# Antibody substitutions at the surface of an archaeal ribonucleoprotein

The binder, an antibody Fv, is modelled on a surface of an archaeal ribonucleoprotein formed by short helical segments, strands and the loops between them. This surface mixes charged, polar and hydrophobic side chains.

Target sequence: MEPSRKPLNMLARQLNSYISVMLKNGVEYKGTMIHCDSYMNVILDKASEHYNGELIANYGQILVRGNNILYIILDATRKK

Starting binder: VH: QVQLQESGAEVMKPGASVKISCKATGYTFTDYFMEWMKQRPGGGLEYIGEINTDNGQPYYNEKFKGKATFTADTSSNTAYMQLSSLTSEDSAVYYCARNDQDNSYWGQGTTLTVSS VL: DIELTQSPATLSVTPGDSVSLSCRASQSLYDSLHWYQQKSHEPPRLLIKYASDLASGIPSRFSGSGSGTDFTLSINSVETEDFGMYFCGQSYIQPITFGGGTKLEIK

A model of the two together, with the target as the first chain:
Amino acid sequence: MEPSRKPLNMLARQLNSYISVMLKNGVEYKGTMIHCDSYMNVILDKASEHYNGELIANYGQILVRGNNILYIILDATRKK
Amino acid sequence: QVQLQESGAEVMKPGASVKISCKATGYTFTDYFMEWMKQRPGGGLEYIGEINTDNGQPYYNEKFKGKATFTADTSSNTAYMQLSSLTSEDSAVYYCARNDQDNSYWGQGTTLTVSS
Amino acid sequence: DIELTQSPATLSVTPGDSVSLSCRASQSLYDSLHWYQQKSHEPPRLLIKYASDLASGIPSRFSGSGSGTDFTLSINSVETEDFGMYFCGQSYIQPITFGGGTKLEIK
């Protein structure tokens, strides 16, 4: 069961915040969102790739295409 | 149904300013960006920029910085674009649009004619 | 800014012909390329999203292919309502940009 997709403008308020992006293929990226547009393309800085909760790789900056996004978690930094 | 209704055609003199409106119905106005486009005679489309309708933050194509100013009124579900210091190069059809990864909705277009 | 180059500028065809329109990008878009149709005095209408995904309500005679820098819109058996302008547009990197268009006209 998929949670409701957050409104695009709510996402845009999280510029420079740490977010988690779940992709349709089950990959998750975590990082600081430094860019977002009307097509939900996001750029994550200091991004990490995760699968099944395990860290797979670290990146500098990545572009995550909005078409690949299943949902976004906006409160990712609160868990620590 | 999503509908974007733009204000009517405008005839303006050089040096004036104009404000074009785009009233949104059929969806939650603050959930989506609003884009603005220019189309000159001959058919070329240009992206002017977009506005976050929830917090009013704009993105402007560098080509249009200083020419266009975006605002949004959440009480009337209406986005606005002001064009300043008009010249004949500003004569065009202007569209508001709500485009995202899933859907594409466009206003009917506002024709602006700038002449002496 | 990403430049999109459409070719040909004009296609003159008879209804029933099949045609292909080209859009080339100045850098890789992956699949973030969309196709629009525009008839006289109307706003653009989305035909194909993300290179190959048919938009809602669009007839199956329209199809899109390609990725990266080379994209094609195909119309199988052109109908009279298909004449008009066709634009490609990219959503990969702001500012959003469009091709110059291809006019599809009756021969």

All structures and binding outcomes described here are computed by a predictive model, not measured. Numbering is sequential along each chain, and residues without a heavy-chain or light-chain label belong to the target. Each variant is built on and compared with the parent, the best design up to that point.

## Heavy-chain T53N / light-chain S91D

The substitutions fall in CDR-H2 and CDR-L3. The starting design has no reliable placement on the target, so neither original residue has assignable contacts. This variant is predicted to bind more weakly than the parent and is dropped. Its placement is also uncertain, leaving the decline unexplained.

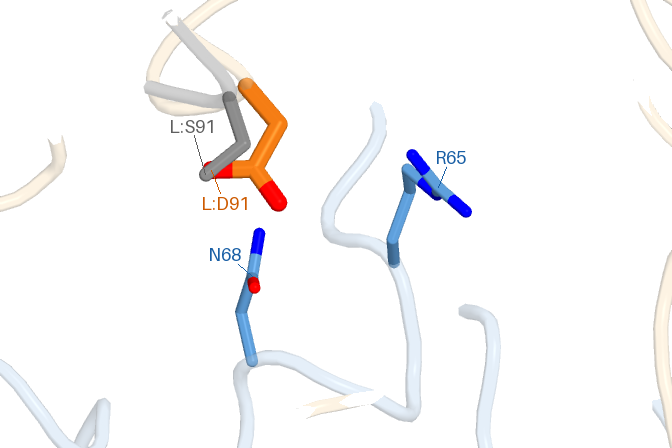
Light-chain S91D near Arg65 and Asn68, with the old binder laid onto the new pose, the old side chain gray, the new one orange and target residues blue. Throughout, dashed lines are the polar contacts of just the one model drawn; the text goes by what most predictions agree on, which may be fewer bonds.

## Heavy-chain D31W/Q101M

Heavy-chain Asp31 in CDR-H1 and heavy-chain Gln101 in CDR-H3, whose contacts are likewise unknown, give way to more hydrophobic residues. Predicted binding improves, and this variant becomes the parent.

A defined complex emerges. Heavy-chain Trp31 rests against Pro7 and forms a backbone-to-backbone hydrogen bond with Leu8, while heavy-chain Met101 lies against Tyr39, Met40 and Gly66. Burial of nonpolar surface plausibly anchors the binder, although the two contributions cannot be separated.

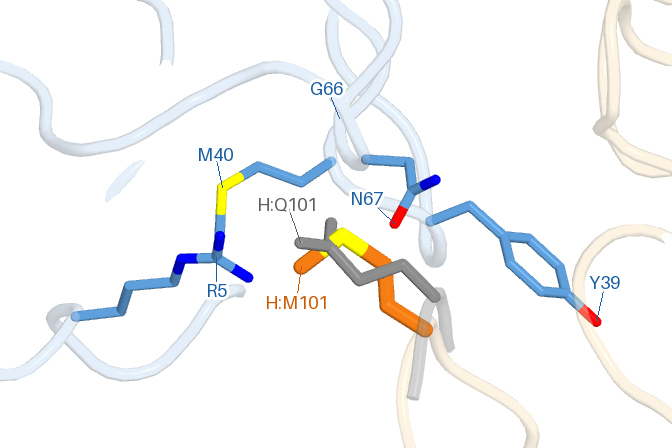
Heavy-chain Q101M with Arg5, Tyr39, Met40, Gly66 and Asn67.

## Heavy-chain E35W/D54H

Heavy-chain Glu35 in CDR-H1 hydrogen-bonds to Ser38, and heavy-chain Asp54 in CDR-H2 touches Asn9 and forms a salt bridge with Arg13. Following E35W/D54H, predicted binding is sharply reduced, and the parent stands. The binder can no longer be placed reliably. Tryptophan may crowd Ser38, and histidine lacks the negative charge that complements Arg13.

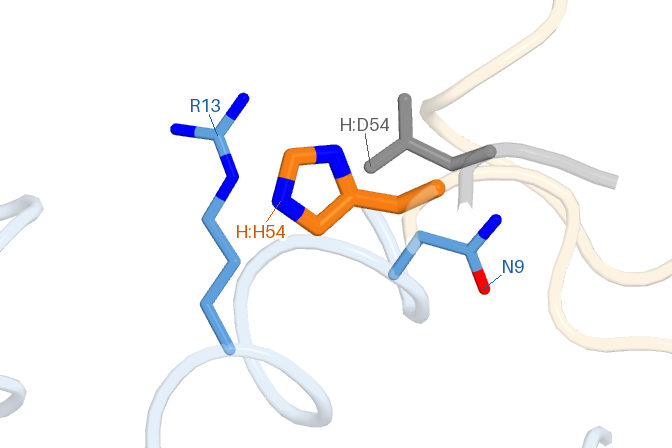
Heavy-chain D54H with Asn9 and Arg13.

## Heavy-chain F33T / light-chain D31L

Heavy-chain Phe33 in CDR-H1 contacts Leu8, Asp37 and Ser38, and its backbone hydrogen-bonds to Asn9. Light-chain Asp31 in CDR-L1 pairs with Arg65 and hydrogen-bonds to Asn67. The variant's modelled interaction is far weaker than the parent's, and it is discarded. No clear binding mode remains, perhaps because threonine covers less surface than the ring, or because leucine can make neither polar interaction.

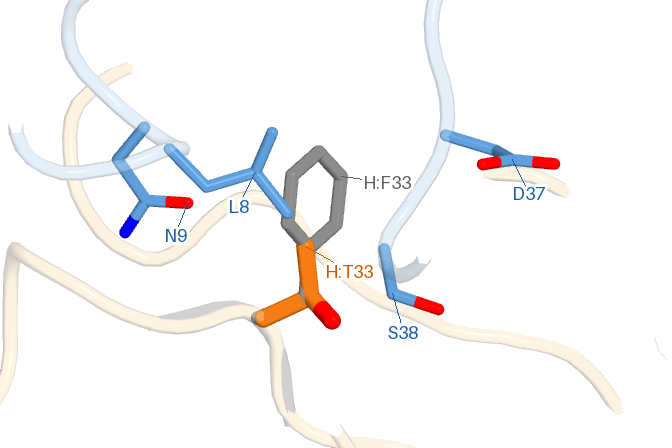
Heavy-chain F33T with Leu8, Asn9, Asp37 and Ser38, the variant laid onto the earlier design's pose.

## Heavy-chain N99M / light-chain Y50Q

Heavy-chain Asn99 in CDR-H3 only grazes Ser38 and Tyr39, while light-chain Tyr50 in CDR-L2 lies against Asn67. Carrying these substitutions, the binder is expected to bind much worse, so neither is kept. Its position becomes uncertain. Methionine may not fit beside Tyr39, or glutamine may be a poor replacement for the flat ring against Asn67.

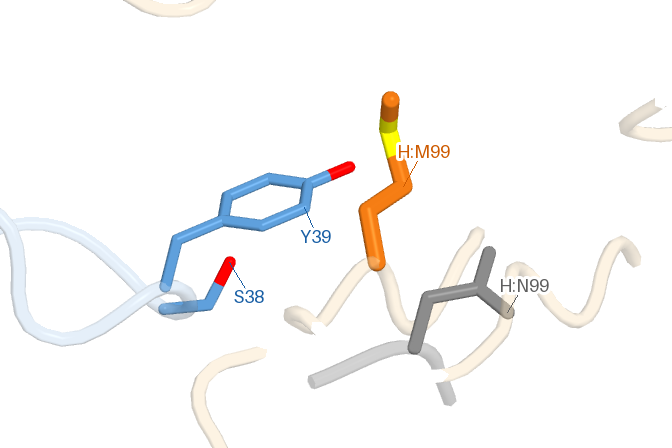
Heavy-chain N99M with Ser38 and Tyr39.

## Light-chain Y50M/Y92I

Light-chain Tyr50 contacts Asn67, and light-chain Tyr92 in CDR-L3 rests on Leu63 and Arg65. Edited this way, the binder is predicted to bind far less strongly, and the parent is retained. The model finds no dependable arrangement. Both replacements are hydrophobic, which suggests that aromatic shape or the hydroxyl matters at one or both positions.

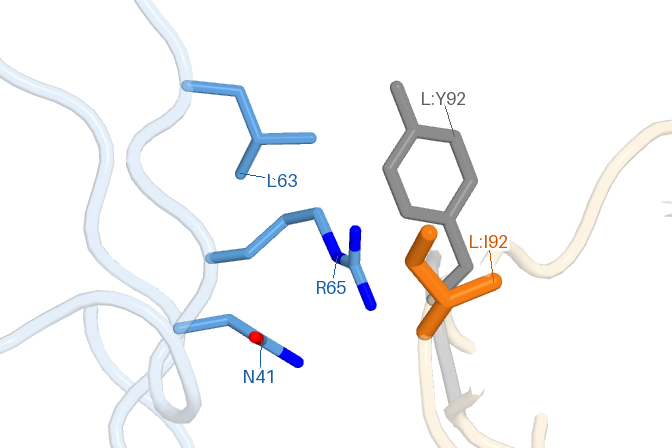
Light-chain Y92I with Asn41, Leu63 and Arg65.

## Heavy-chain W31F / light-chain S91G

Heavy-chain Trp31 covers Pro7 and bonds to Leu8 through the backbone. Light-chain Ser91 touches Tyr39, and its backbone hydrogen-bonds to Asn41. This variant is computed to bind much more weakly and is set aside, with no trustworthy pose. Phenylalanine could in principle still cover Pro7, whereas glycine removes a side chain and may loosen CDR-L3, but neither change is isolated.

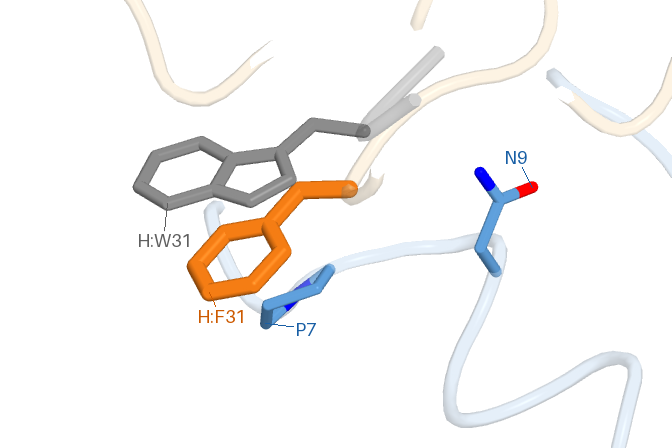
Heavy-chain W31F with Pro7 and Asn9.

## Heavy-chain W31D / light-chain Q94L

Heavy-chain Trp31, next to Pro7 and Leu8, reverts to aspartate. Light-chain Gln94 in CDR-L3 hydrogen-bonds to His35 and contacts Asp37. With both substitutions, predicted binding is severely compromised, and the parent is unchanged. The complex is unresolved. Leucine cannot hydrogen-bond to His35 and would sit beside a charged residue, a possible cause that is confounded with the reversion.

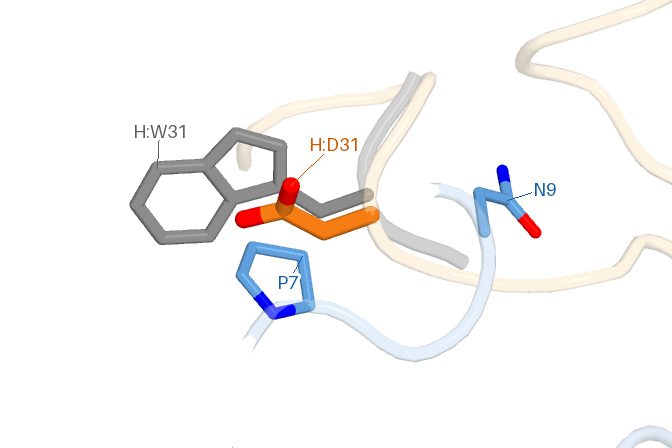
Heavy-chain W31D with Pro7 and Asn9, the variant laid onto the earlier design's pose.

## Heavy-chain Y32K / light-chain D31I

Heavy-chain Tyr32 in CDR-H1 hydrogen-bonds to Asn9 through its backbone, and light-chain Asp31 engages Arg65 and Asn67. Following these substitutions, modelled binding is greatly reduced, and both are dropped. The binder has no settled position. Isoleucine, like leucine earlier, forfeits the salt bridge to Arg65, while lysine might disturb the shape of CDR-H1.

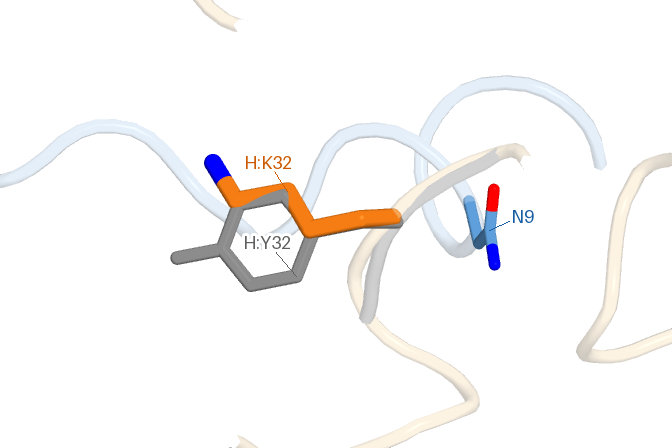
Heavy-chain Y32K with Asn9, the variant laid onto the earlier design's pose.

## Heavy-chain F33Y/N99L

Heavy-chain Phe33 sits among Leu8, Asn9, Asp37 and Ser38, and heavy-chain Asn99 lightly touches Ser38 and Tyr39. The predicted interaction is far weaker than that of the parent, which stays. The variant cannot be positioned with confidence. There may be no room for the added hydroxyl, or leucine, like methionine, may be unsuitable in place of the small polar amide.

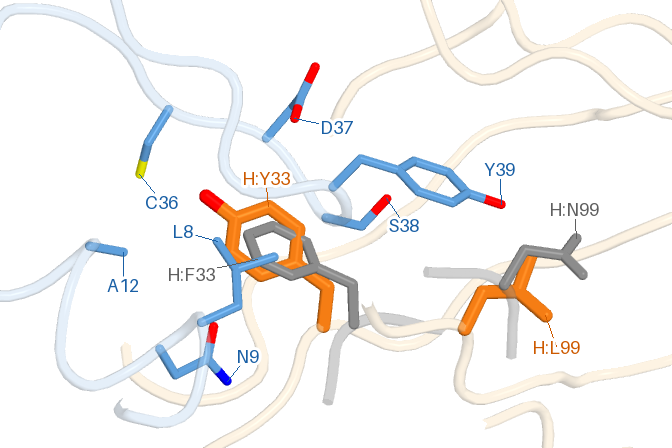
Heavy-chain F33Y/N99L with Leu8, Asn9, Ala12 and Cys36 through Tyr39.

## Heavy-chain D54E / light-chain I96R

Heavy-chain Asp54 touches Asn9 and pairs with Arg13, while light-chain Ile96 in CDR-L3 contacts Tyr39. Carrying these substitutions, the binder is predicted to bind better, and it becomes the parent.

Heavy-chain Glu54 preserves both interactions. Light-chain Arg96 keeps the contact with Tyr39 and adds a hydrogen bond to it. Elsewhere, heavy-chain Phe33 reaches Ala12 and heavy-chain Met101 reaches Asn67, while Asn9 loses hydrogen bonds from heavy-chain Tyr32 and Thr53 and packing from heavy-chain Asn52. The new bond to Tyr39 may help, but so may the shift accompanying the longer acid.

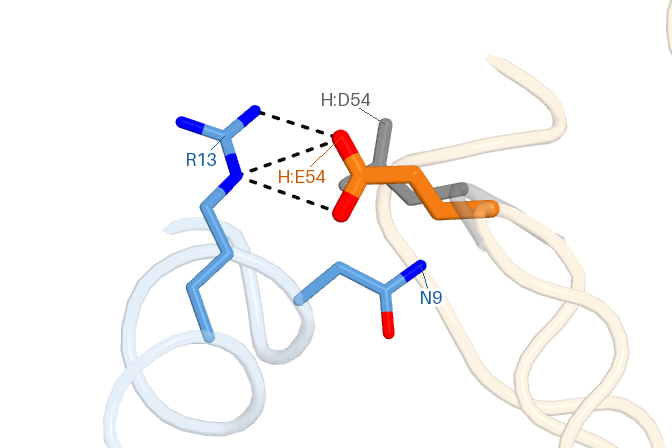
Heavy-chain D54E with Asn9 and Arg13.

## Heavy-chain W31D / light-chain R96H

Heavy-chain Trp31 lies on Pro7 and now bonds to the backbones of both Leu8 and Asn9. Light-chain Arg96 contacts and hydrogen-bonds to Tyr39. The edited binder is expected to bind less strongly and is not kept.

Heavy-chain Asp31 retains the tryptophan's contacts, whereas light-chain His96 touches Tyr39 without the hydrogen bond. New contacts from heavy-chain Glu50 to Ser38, heavy-chain Thr53 to Asn9 and heavy-chain Glu54 to Arg13 do not compensate. The lost bond is a plausible, though not isolated, cause.

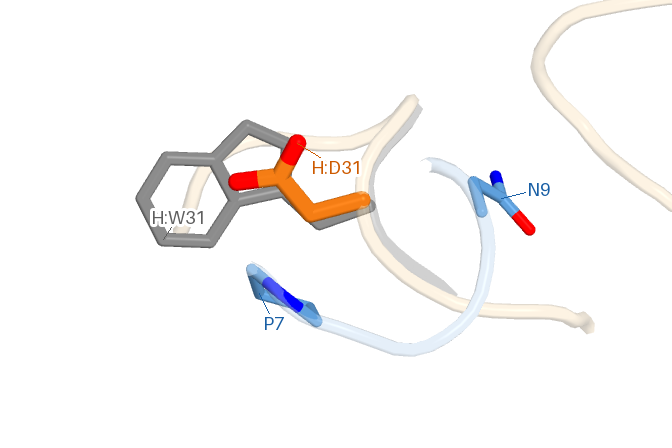
Heavy-chain W31D with Pro7 and Asn9.

## Heavy-chain F33L / light-chain S91N

Heavy-chain Phe33 contacts Leu8, Asn9, Ala12, Asp37 and Ser38, and light-chain Ser91 touches Tyr39 while its backbone bonds to Asn41. This variant is predicted to bind far more weakly, so the parent remains. Its placement is indeterminate. Leucine may not reproduce the ring's broad contact, and asparagine may be too large beside Tyr39.

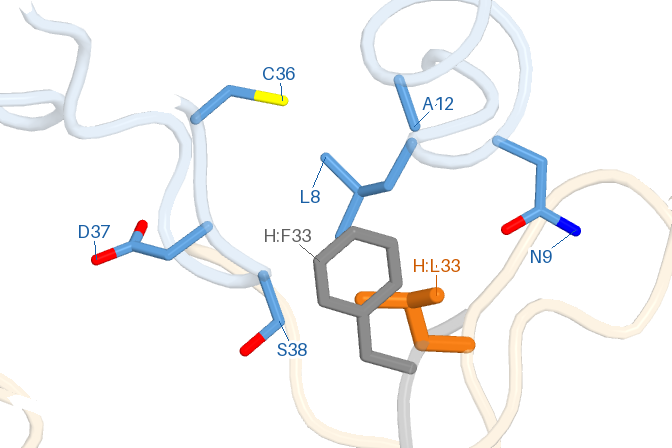
Heavy-chain F33L with Leu8, Asn9, Ala12, Cys36, Asp37 and Ser38.

## Light-chain L29R/Y92V

Light-chain Leu29 in CDR-L1 brushes Arg65, and light-chain Tyr92 lies against Arg65 and Leu63. With L29R/Y92V, computed binding is badly compromised, and the variant is discarded. No reliable complex forms in the model. The introduced arginine could repel Arg65 or distort its own loop, and valine, like isoleucine, lacks the ring's reach.

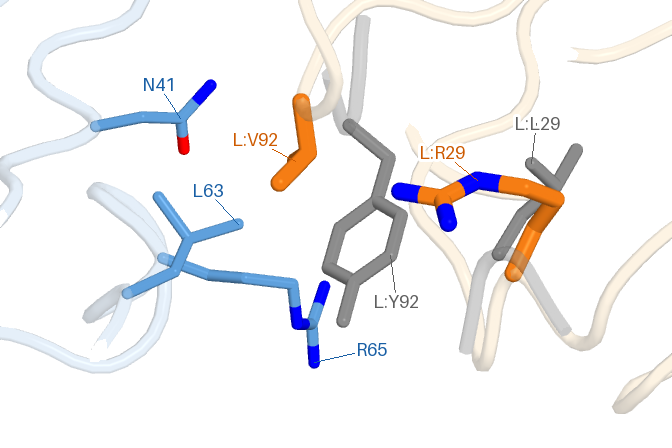
Light-chain L29R/Y92V with Asn41, Leu63 and Arg65, the variant laid onto the earlier design's pose.

## Heavy-chain W31D/N52L

Heavy-chain Trp31 contacts Pro7 and the backbones of Leu8 and Asn9, and heavy-chain Asn52 in CDR-H2 hydrogen-bonds to Asn9. Following W31D/N52L, predicted binding is essentially unaltered, and the parent is retained.

Heavy-chain Asp31 keeps the contact with Pro7 and the bond to Leu8, but not that to Asn9. Heavy-chain Leu52 trades its hydrogen bond for packing against Asn9 and Ala12, which heavy-chain Phe33 ceases to touch, and heavy-chain Glu54 gains a hydrogen bond to Asn9. These changes may offset one another. Tryptophan is evidently dispensable in this setting, perhaps because the hydrogen bonding at its position uses the backbone.

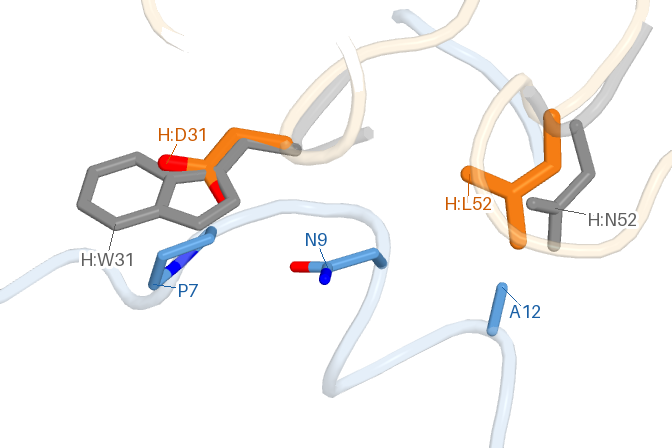
Heavy-chain W31D/N52L with Pro7, Asn9 and Ala12.

## Heavy-chain E50L/D102V

Heavy-chain Glu50 in CDR-H2 hydrogen-bonds to both the side chain and backbone of Ser38, while heavy-chain Asp102 in CDR-H3 makes marginal contact with Ser4. The modelled interaction is much weaker than the parent's, and neither substitution is kept. The binding mode is again undefined. Leucine cannot supply the bonds to Ser38, and valine removes a negative charge near the target's basic amino-terminal segment; either could contribute.

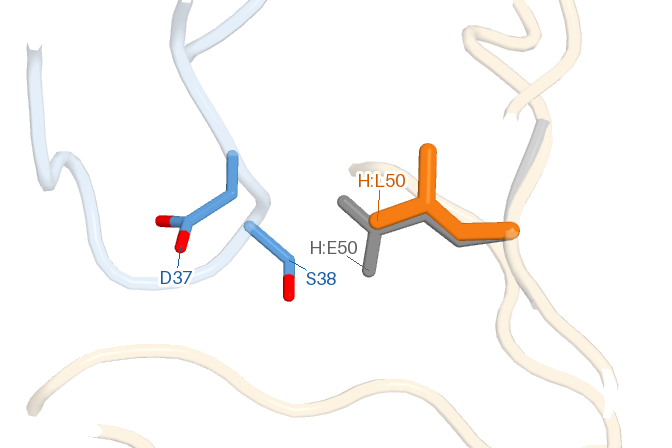
Heavy-chain E50L with Asp37 and Ser38, the variant laid onto the earlier design's pose.

## Light-chain L29I/S32D

Both positions lie in CDR-L1, where light-chain Leu29 skims Arg65 and light-chain Ser32 hydrogen-bonds to it. Carrying L29I/S32D, the binder is predicted to bind far better, and it replaces the parent.

Light-chain Ile29 has no consistent target contact, while light-chain Asp32 forms a salt bridge with Arg65 alongside light-chain Asp31. Closer charge complementarity is the likely explanation, although an effect of isoleucine on loop shape cannot be excluded.

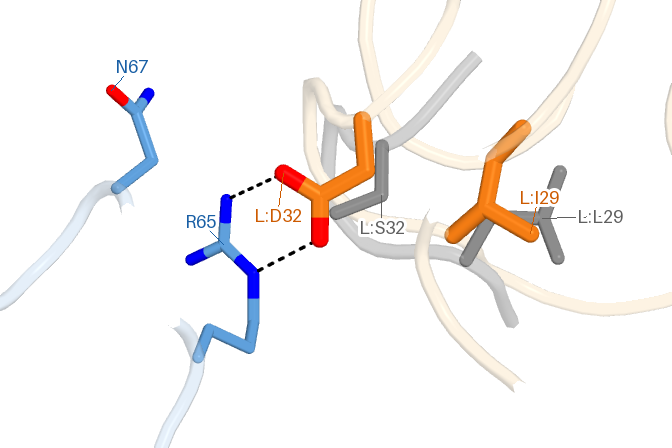
Light-chain L29I/S32D with Arg65 and Asn67.

## The resulting design and what the target favors

The best design carries heavy-chain D31W/D54E/Q101M and light-chain L29I/S32D/I96R. It is predicted to bind far better than the starting design, with a confidently modelled interface.

Final binder: VH: QVQLQESGAEVMKPGASVKISCKATGYTFTWYFMEWMKQRPGGGLEYIGEINTENGQPYYNEKFKGKATFTADTSSNTAYMQLSSLTSEDSAVYYCARNDMDNSYWGQGTTLTVSS VL: DIELTQSPATLSVTPGDSVSLSCRASQSIYDDLHWYQQKSHEPPRLLIKYASDLASGIPSRFSGSGSGTDFTLSINSVETEDFGMYFCGQSYIQPRTFGGGTKLEIK

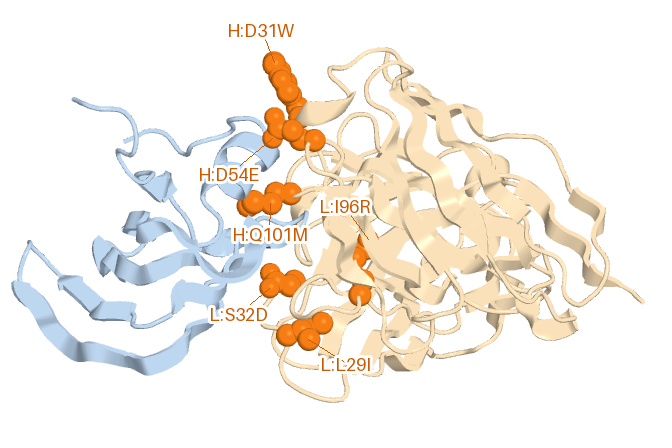
The final complex, with the target pale blue, the binder pale orange and side chains that differ from the start shown as orange spheres.

The predictions favor acidic side chains opposite the target's arginines: light-chain Asp31 and Asp32 at Arg65, heavy-chain Glu54 at Arg13, and heavy-chain Asp102, which pairs with Arg5 in the final model. They also favor hydrogen-bonding partners for Ser38 (heavy-chain Glu35 and Glu50) and His35 (light-chain Gln94).

Around Tyr39, the preferred combination is the flexible, nonpolar heavy-chain Met101, the long hydrogen-bond donor light-chain Arg96, and the small polar heavy-chain Asn99 and light-chain Ser91. Aromatic rings are favored at heavy-chain Phe33, spanning the Leu8 helix and Cys36 through Ser38, at light-chain Tyr92 against Leu63 and Arg65, and at light-chain Tyr50 against Asn67. Heavy-chain positions 31 and 52 appear more permissive, at least when changed together.

The predictions argue against replacing the interface acids with hydrophobic residues, trading those rings for nonaromatic side chains, enlarging residues beside Ser38, or placing positive charge near Arg65. Because every variant combines two substitutions, these preferences remain inferences about individual positions.